Target, the ribonuclease P protein component from Derxia: MKRVCALVGPTAFSAVMKRRRAGGSSHFDLFVLAASDRLVIESDTAVPPDWRLGCVIGRKAVRRAVDRNLARRIVREALRAAIDRGLKPGDYVFRARRELGPDSVKARKGPDRASFRRAMREEVDQLLVRHCRVSAPAAVAG

Starting binder, a nanobody: QVQLQESGGGLVQAGGSLRLSCAASGNTFDDYAMGWYRQAPGKEREFVAAINLSGNTLYADSVKGRFTISRDNAKNTVYLQMNSLKPEDTAVYYCASGNRRYWGQGTQVTVSS

Modelled complex:
Amino acid sequence: MKRVCALVGPTAFSAVMKRRRAGGSSHFDLFVLAASDRLVIESDTAVPPDWRLGCVIGRKAVRRAVDRNLARRIVREALRAAIDRGLKPGDYVFRARRELGPDSVKARKGPDRASFRRAMREEVDQLLVRHCRVSAPAAVAG
Amino acid sequence: QVQLQESGGGLVQAGGSLRLSCAASGNTFDDYAMGWYRQAPGKEREFVAAINLSGNTLYADSVKGRFTISRDNAKNTVYLQMNSLKPEDTAVYYCASGNRRYWGQGTQVTVSS
Repeated sequence: MKRVCALVGPTAFSAVMKRRRAGGSSHFDLFVLAASDRLVIESDTAVPPDWRLGCVIGRKAVRRAVDRNLARRIVREALRAAIDRGLKPGDYVFRARRELGPDSVKARKGPDRASFRRAMREEVDQLLVRHCRVSAPAAVAG
Repeated sequence: QVQLQESGGGLVQAGGSLRLSCAASGNTFDDYAMGWYRQAPGKEREFVAAINLSGNTLYADSVKGRFTISRDNAKNTVYLQMNSLKPEDTAVYYCASGNRRYWGQGTQVTVSS
């Protein structure tokens, strides 16, 4: 069951974003509520999703809707790949920084946009690395 | 392949104490919060207590002040210390992962008046 569900509602976002920022990059802040830190109150029979993703990408950070949708897609694809690499279960929120508005008229040329897309993906991948399960080292003689 | 195994249940007089243990195997102990639920005959399963990896706890109102959940990370074990037991605490007690996907088989606690 390696399903990524959306994090929905202001209460769910607040629970994750109250935590100390887990990491930052040129274009994103990352907040994480690990499943190991989730506390569950109810007798609800529904199984909680192992991975939930939230994005905070507003018009002030990224003016054009097409660029906001691109950023959301890049983040979602990166999270799915990280799950295959052992991403620990939890709630992950990416918040776009104000500088994430790459498409001025001058910067809309194809190579610049392709480079931006690659850079953004690498950025998100790096933010997720330390939240992936690390293989146990070879046994160490005591 | 997570397995959870409860122990420590039994018969106890009202006002008495019991300590339940839950041994976990696999990665669930480190990946999820852990909790205790209980189910009395003819009733739905209800939440009792939970503890996360950082040690923060949450209790049902009906057990607050009487029950204490704790964990020993070196032994992959969660405990439920139950004090001032009442006949209303009679139930099968289940250990569960925080995602409620993995459950133990349950241990019976019976509190006689």

The site centres on target residues A35 to D50, where a helical stretch leads into a loop with hydrophobic residues (L39, V40, I41, V47, P48) and acidic ones (D44, D50). The target's K88, P89 and R133 complete it. Both chains are numbered sequentially, with no antibody scheme. All structures and outcomes here are computed, and none has been tested at the bench.

What happens with N99→F in the binder's CDR3?

Prediction: The mutant is a better predicted binder and becomes the best design so far. N99 hydrogen-bonds to target D50, whereas F99 lies against target R38, L39, I41 and P48. Covering this largely nonpolar patch is probably worth more than the lost bond. Binder L58, R100 and R101 also gain contacts, though R100 loses a hydrogen bond.

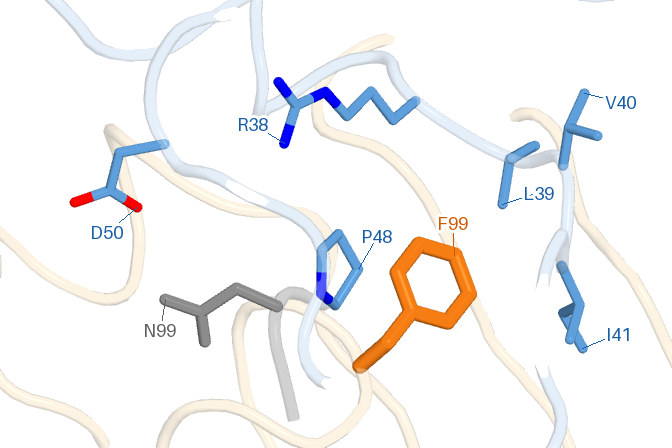
N99→F among target R38, L39, V40, I41, P48 and D50, with the old side chain gray, the new one orange and target residues blue. Throughout, dashed lines are the polar contacts of just the one model drawn; the discussion ignores those that don't recur across predictions.

How do Y32→H in CDR1 and I51→V and L53→R in CDR2 fare together?

Prediction: The calculation disfavors them, so they are dropped. H32 still meets target P89 but loses tyrosine's contacts with target A35 and D50, and binder A33 loses its backbone bond to A35. R53 keeps the contacts with target S36, while V51 gives up only a faint touch on target L39. Position 32 is the likeliest cause, though it is not isolated.

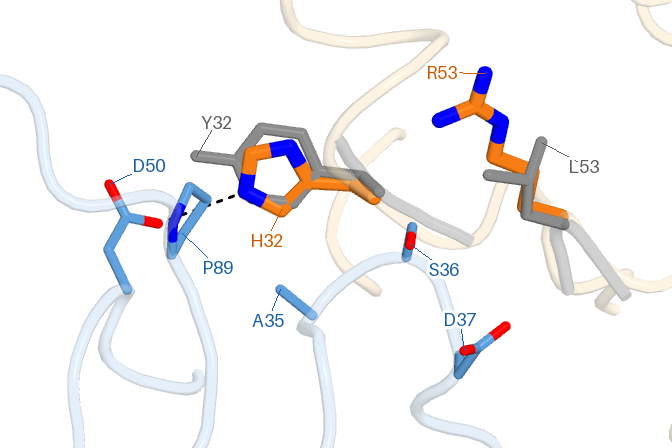
Y32→H and L53→R beside target A35, S36, D37, D50 and P89.

What about A33→N, L53→N and R101→K, one swap in each CDR?

Prediction: This mutant is favored by the calculation, and all three swaps carry forward. N33 keeps the backbone bond to target A35 and adds a hydrogen bond to the backbone of target R38. N53 holds target S36 as leucine does. K101 retains the contact with target V47 and the salt bridge to D50, with less packing. The added bond may explain the gain, but the credit cannot be divided.

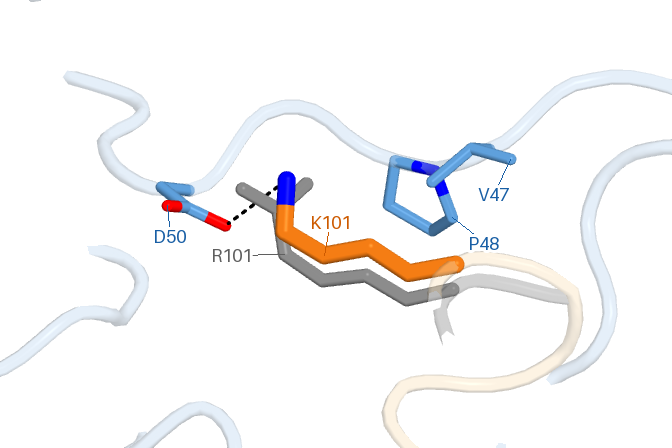
R101→K near target V47, P48 and D50.

What follows from A50→F and N52→R in CDR2, with K101→W in CDR3?

Prediction: The result is a far poorer predicted binder and is discarded. It cannot be placed reliably, so its contacts are unknown. Beforehand, binder A50 grazes target L39, N52 bonds to the backbone of target D37, and K101 pairs with target D50. Three larger side chains may crowd the interface, and tryptophan cannot form the salt bridge.

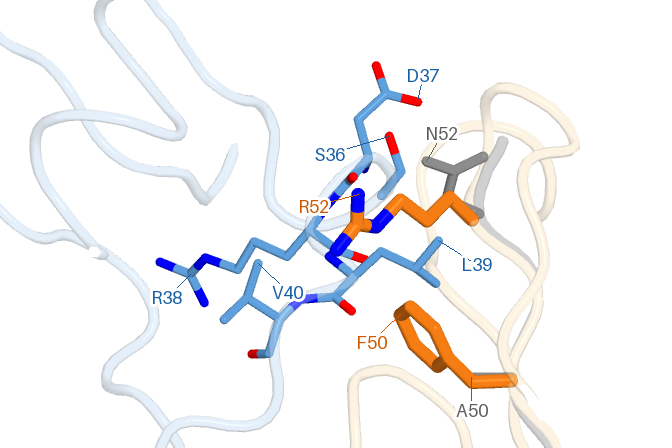
N52→R and A50→F laid onto the earlier pose, with target S36 to V40.

How does CDR3 respond to F99→I and R100→L?

Prediction: The pair is strongly disfavored and is not kept. No dependable binding arrangement emerges. Isoleucine is hydrophobic but may not span the ring's patch, target R38 to I41 plus P48. Leucine lacks the polar tip of R100, which bonds to the backbone of target D44 and rests on T45. Either change could matter.

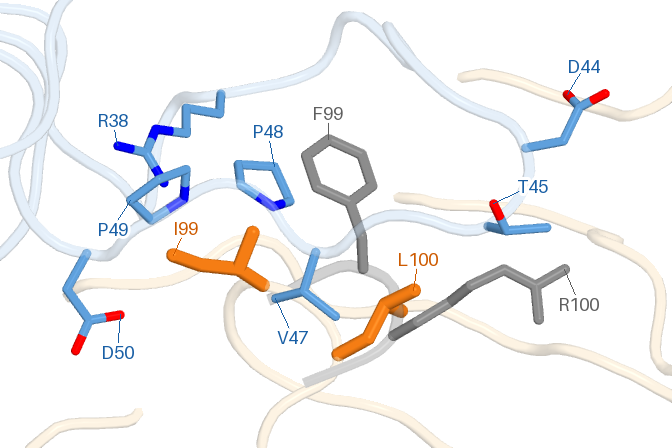
F99→I and R100→L laid onto the earlier pose, near target R38, D44, T45 and P48.

Suppose Y32→N in CDR1 accompanies F99→L in CDR3?

Prediction: Predicted binding is much poorer, and the mutant, whose placement is uncertain, is set aside. It removes two aromatic rings, one lying on target A35, D50 and P89 and the other on the hydrophobic loop. The smaller replacements probably cover both surfaces less well.

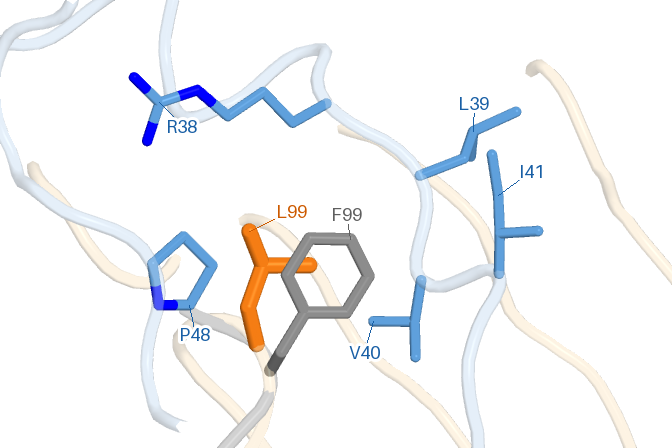
F99→L with target R38 to I41 and P48.

What is the effect of D30→S in CDR1, S54→N in CDR2 and F99→N in CDR3?

Prediction: The calculation heavily disfavors this set and finds no trustworthy pose, so none of it is retained. Before the swaps, D30 only brushes target S36, while S54 hydrogen-bonds to target D37. Undoing the beneficial phenylalanine plausibly contributes, but the starting design forms an interface with N99, so the other swaps may add to the loss.

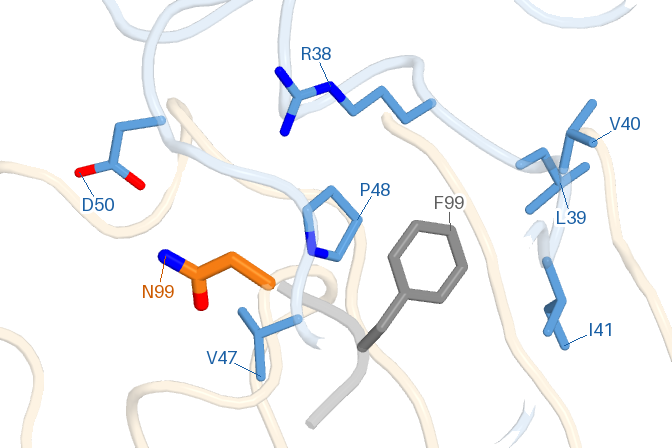
F99→N laid onto the earlier pose, near target R38 to I41, V47, P48 and D50.

Where do Y32→R and N33→T in CDR1, plus F99→L in CDR3, lead?

Prediction: They give a far poorer predicted binder with no settled pose, and are dropped. Arginine might seem suited to target D50, but its charge does not rescue this combination. Both rings are gone again, and threonine may not reproduce N33's bond to target R38.

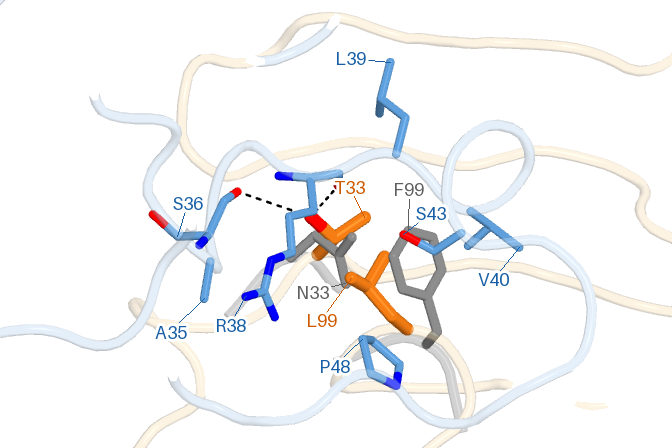
F99→L and N33→T near target A35, S36, R38, L39, V40 and P48.

What do T28→I and D31→E do in CDR1?

Prediction: The pair is favored by the calculation and joins the best design so far. Like aspartate, E31 makes a backbone bond to target S36, touches target P89 and forms a salt bridge with target R133. It also packs against R133, perhaps thanks to its extra length. Position 28 has no lasting target contact before or after, though an indirect contribution remains possible.

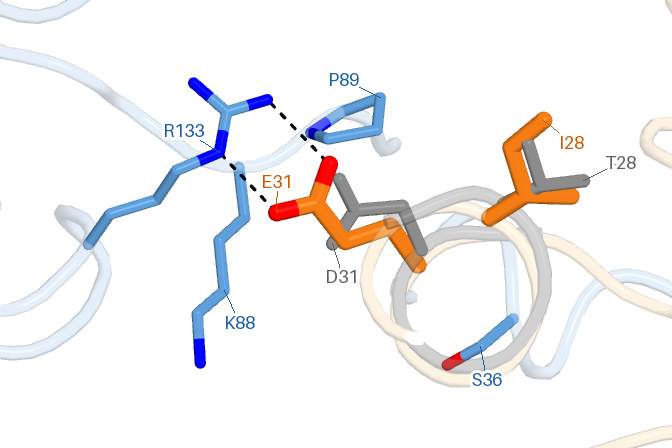
D31→E and T28→I with target S36, K88, P89 and R133.

How does L58→F in CDR2 fare?

Prediction: It makes a poorer predicted binder, so leucine stays. L58 sits against target L39 and I41, while F58 meets only L39. The flat, rigid ring seems to fit this pair less well and gains no contact in return.

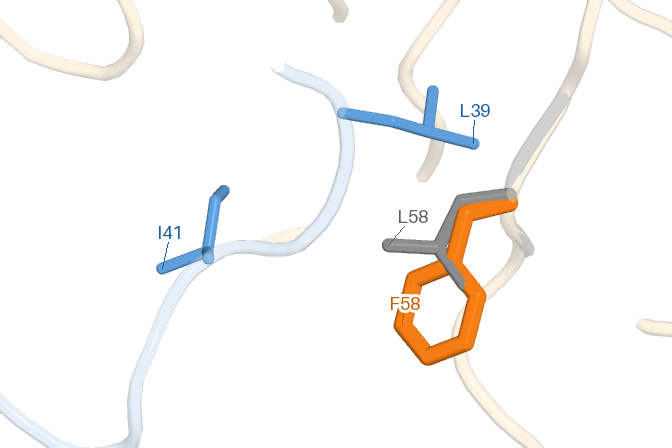
L58→F beside target L39 and I41.

What happens with K101→P in CDR3?

Prediction: This swap is disfavored by the calculation and left behind. Proline loses both the salt bridge to target D50 and the contact with target V47. Neighbouring binder R100 shifts from target D44 and T45 onto V47. The missing charge and a constrained backbone may both contribute.

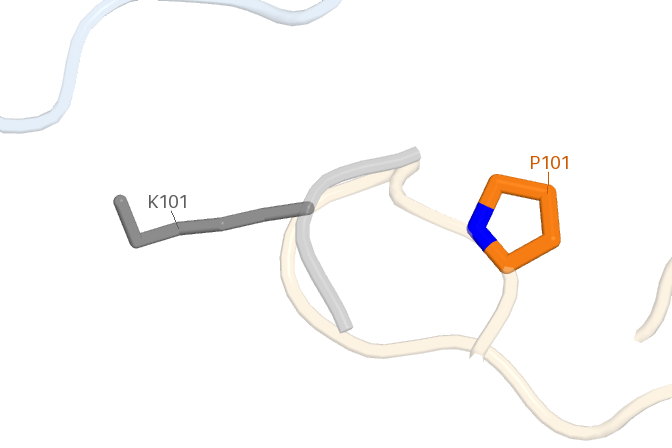
K101→P, with the old binder laid onto the new pose.

And G98→P together with F99→P in CDR3?

Prediction: The mutant is a much poorer predicted binder and is not adopted. G98 lightly touches target V47 and P48, and F99 covers the hydrophobic patch, but the two prolines merely graze P48. The ring's packing is gone, and consecutive prolines may also distort CDR3.

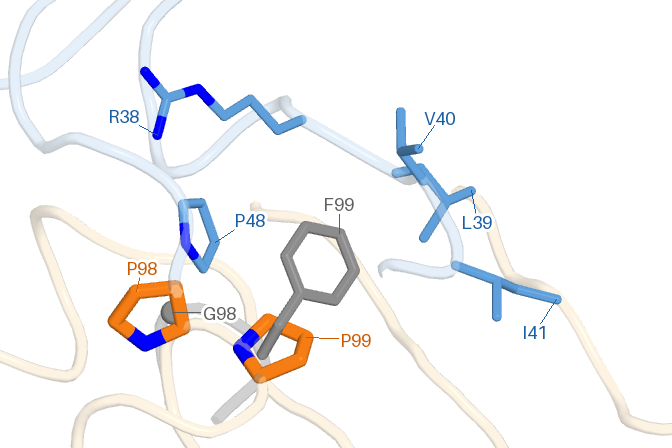
F99→P and G98→P with target R38 to I41 and P48.

What comes of Y32→D in CDR1 and N56→A in CDR2?

Prediction: They are sharply disfavored, yield no reliable pose and are discarded. N56 only skims target L39, so suspicion falls on position 32. Aspartate removes the ring and would put a negative charge near target D50, tyrosine's hydrogen-bond partner.

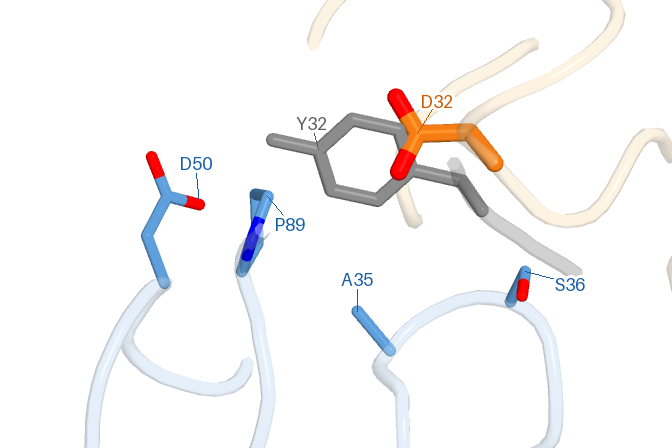
Y32→D near target A35, S36, D50 and P89.

How do F99→H, R100→S and K101→R perform in CDR3?

Prediction: The calculation disfavors the trio, leaving the best design so far unchanged. H99 bonds to the backbone of target V40 and rests on V40 and P48, but no longer on R38, L39 or I41. S100 loses arginine's hold on target D44 and T45, keeping only glancing contacts. R101 preserves the salt bridge to target D50, so the losses at 99 and 100 are the likelier explanation.

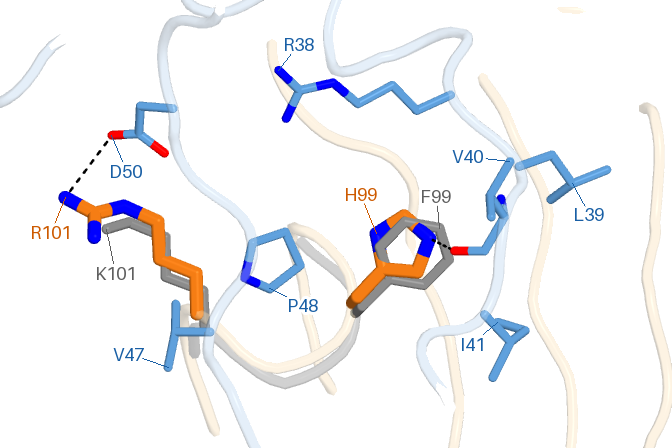
F99→H and K101→R with target R38 to I41, V47, P48 and D50.

What does L58→R do in CDR2?

Prediction: Predicted binding is about the same, and leucine is retained. R58 still rests on target L39, adding a hydrogen bond to its backbone and a salt bridge to target D44. However, both position 58 and binder framework residue F47 lose their packing with target I41. The polar gains appear to offset the nonpolar losses.

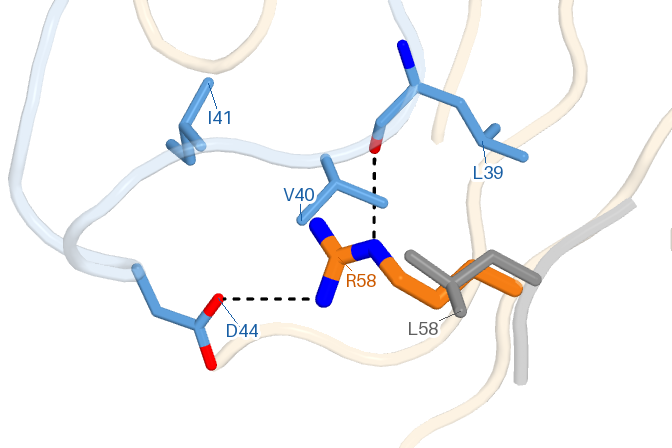
L58→R near target L39, V40, I41 and D44.

The best design overall carries T28→I, D31→E, A33→N, L53→N, N99→F and R101→K. It is a far better predicted binder than the start, with a confidently modelled interface.

Its sequence: QVQLQESGGGLVQAGGSLRLSCAASGNIFDEYNMGWYRQAPGKEREFVAAINNSGNTLYADSVKGRFTISRDNAKNTVYLQMNSLKPEDTAVYYCASGFRKYWGQGTQVTVSS

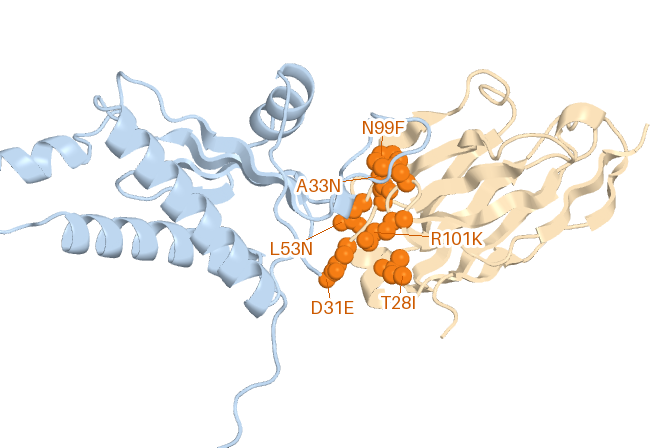
The final complex, with the target pale blue, the binder pale orange and side chains that differ from the start as orange spheres.

Against this target, the predictions favor phenylalanine at binder position 99, spread across target R38 to I41 and P48, and tyrosine at 32, against target A35, D50 and P89. Every mutant replacing either ring fares worse, although only position 99 has support from a single swap. They also favor lysine or arginine at 101, facing target D50, and leucine at 58, on target L39 and I41, with arginine an even trade there.

Around these, the favored design sets binder E31 against target R133 and binder R100 along target D44 and T45. Its small polar residues N33, N52, N53 and S54 hydrogen-bond along target A35 to R38, often through the backbone. Evidence for these positions comes only from combined swaps.

The predictions argue against proline in the contacting stretch of CDR3, phenylalanine at 58, smaller or polar substitutes at 99, losing tyrosine at 32, and enlarging binder positions 50, 52 and 101 together.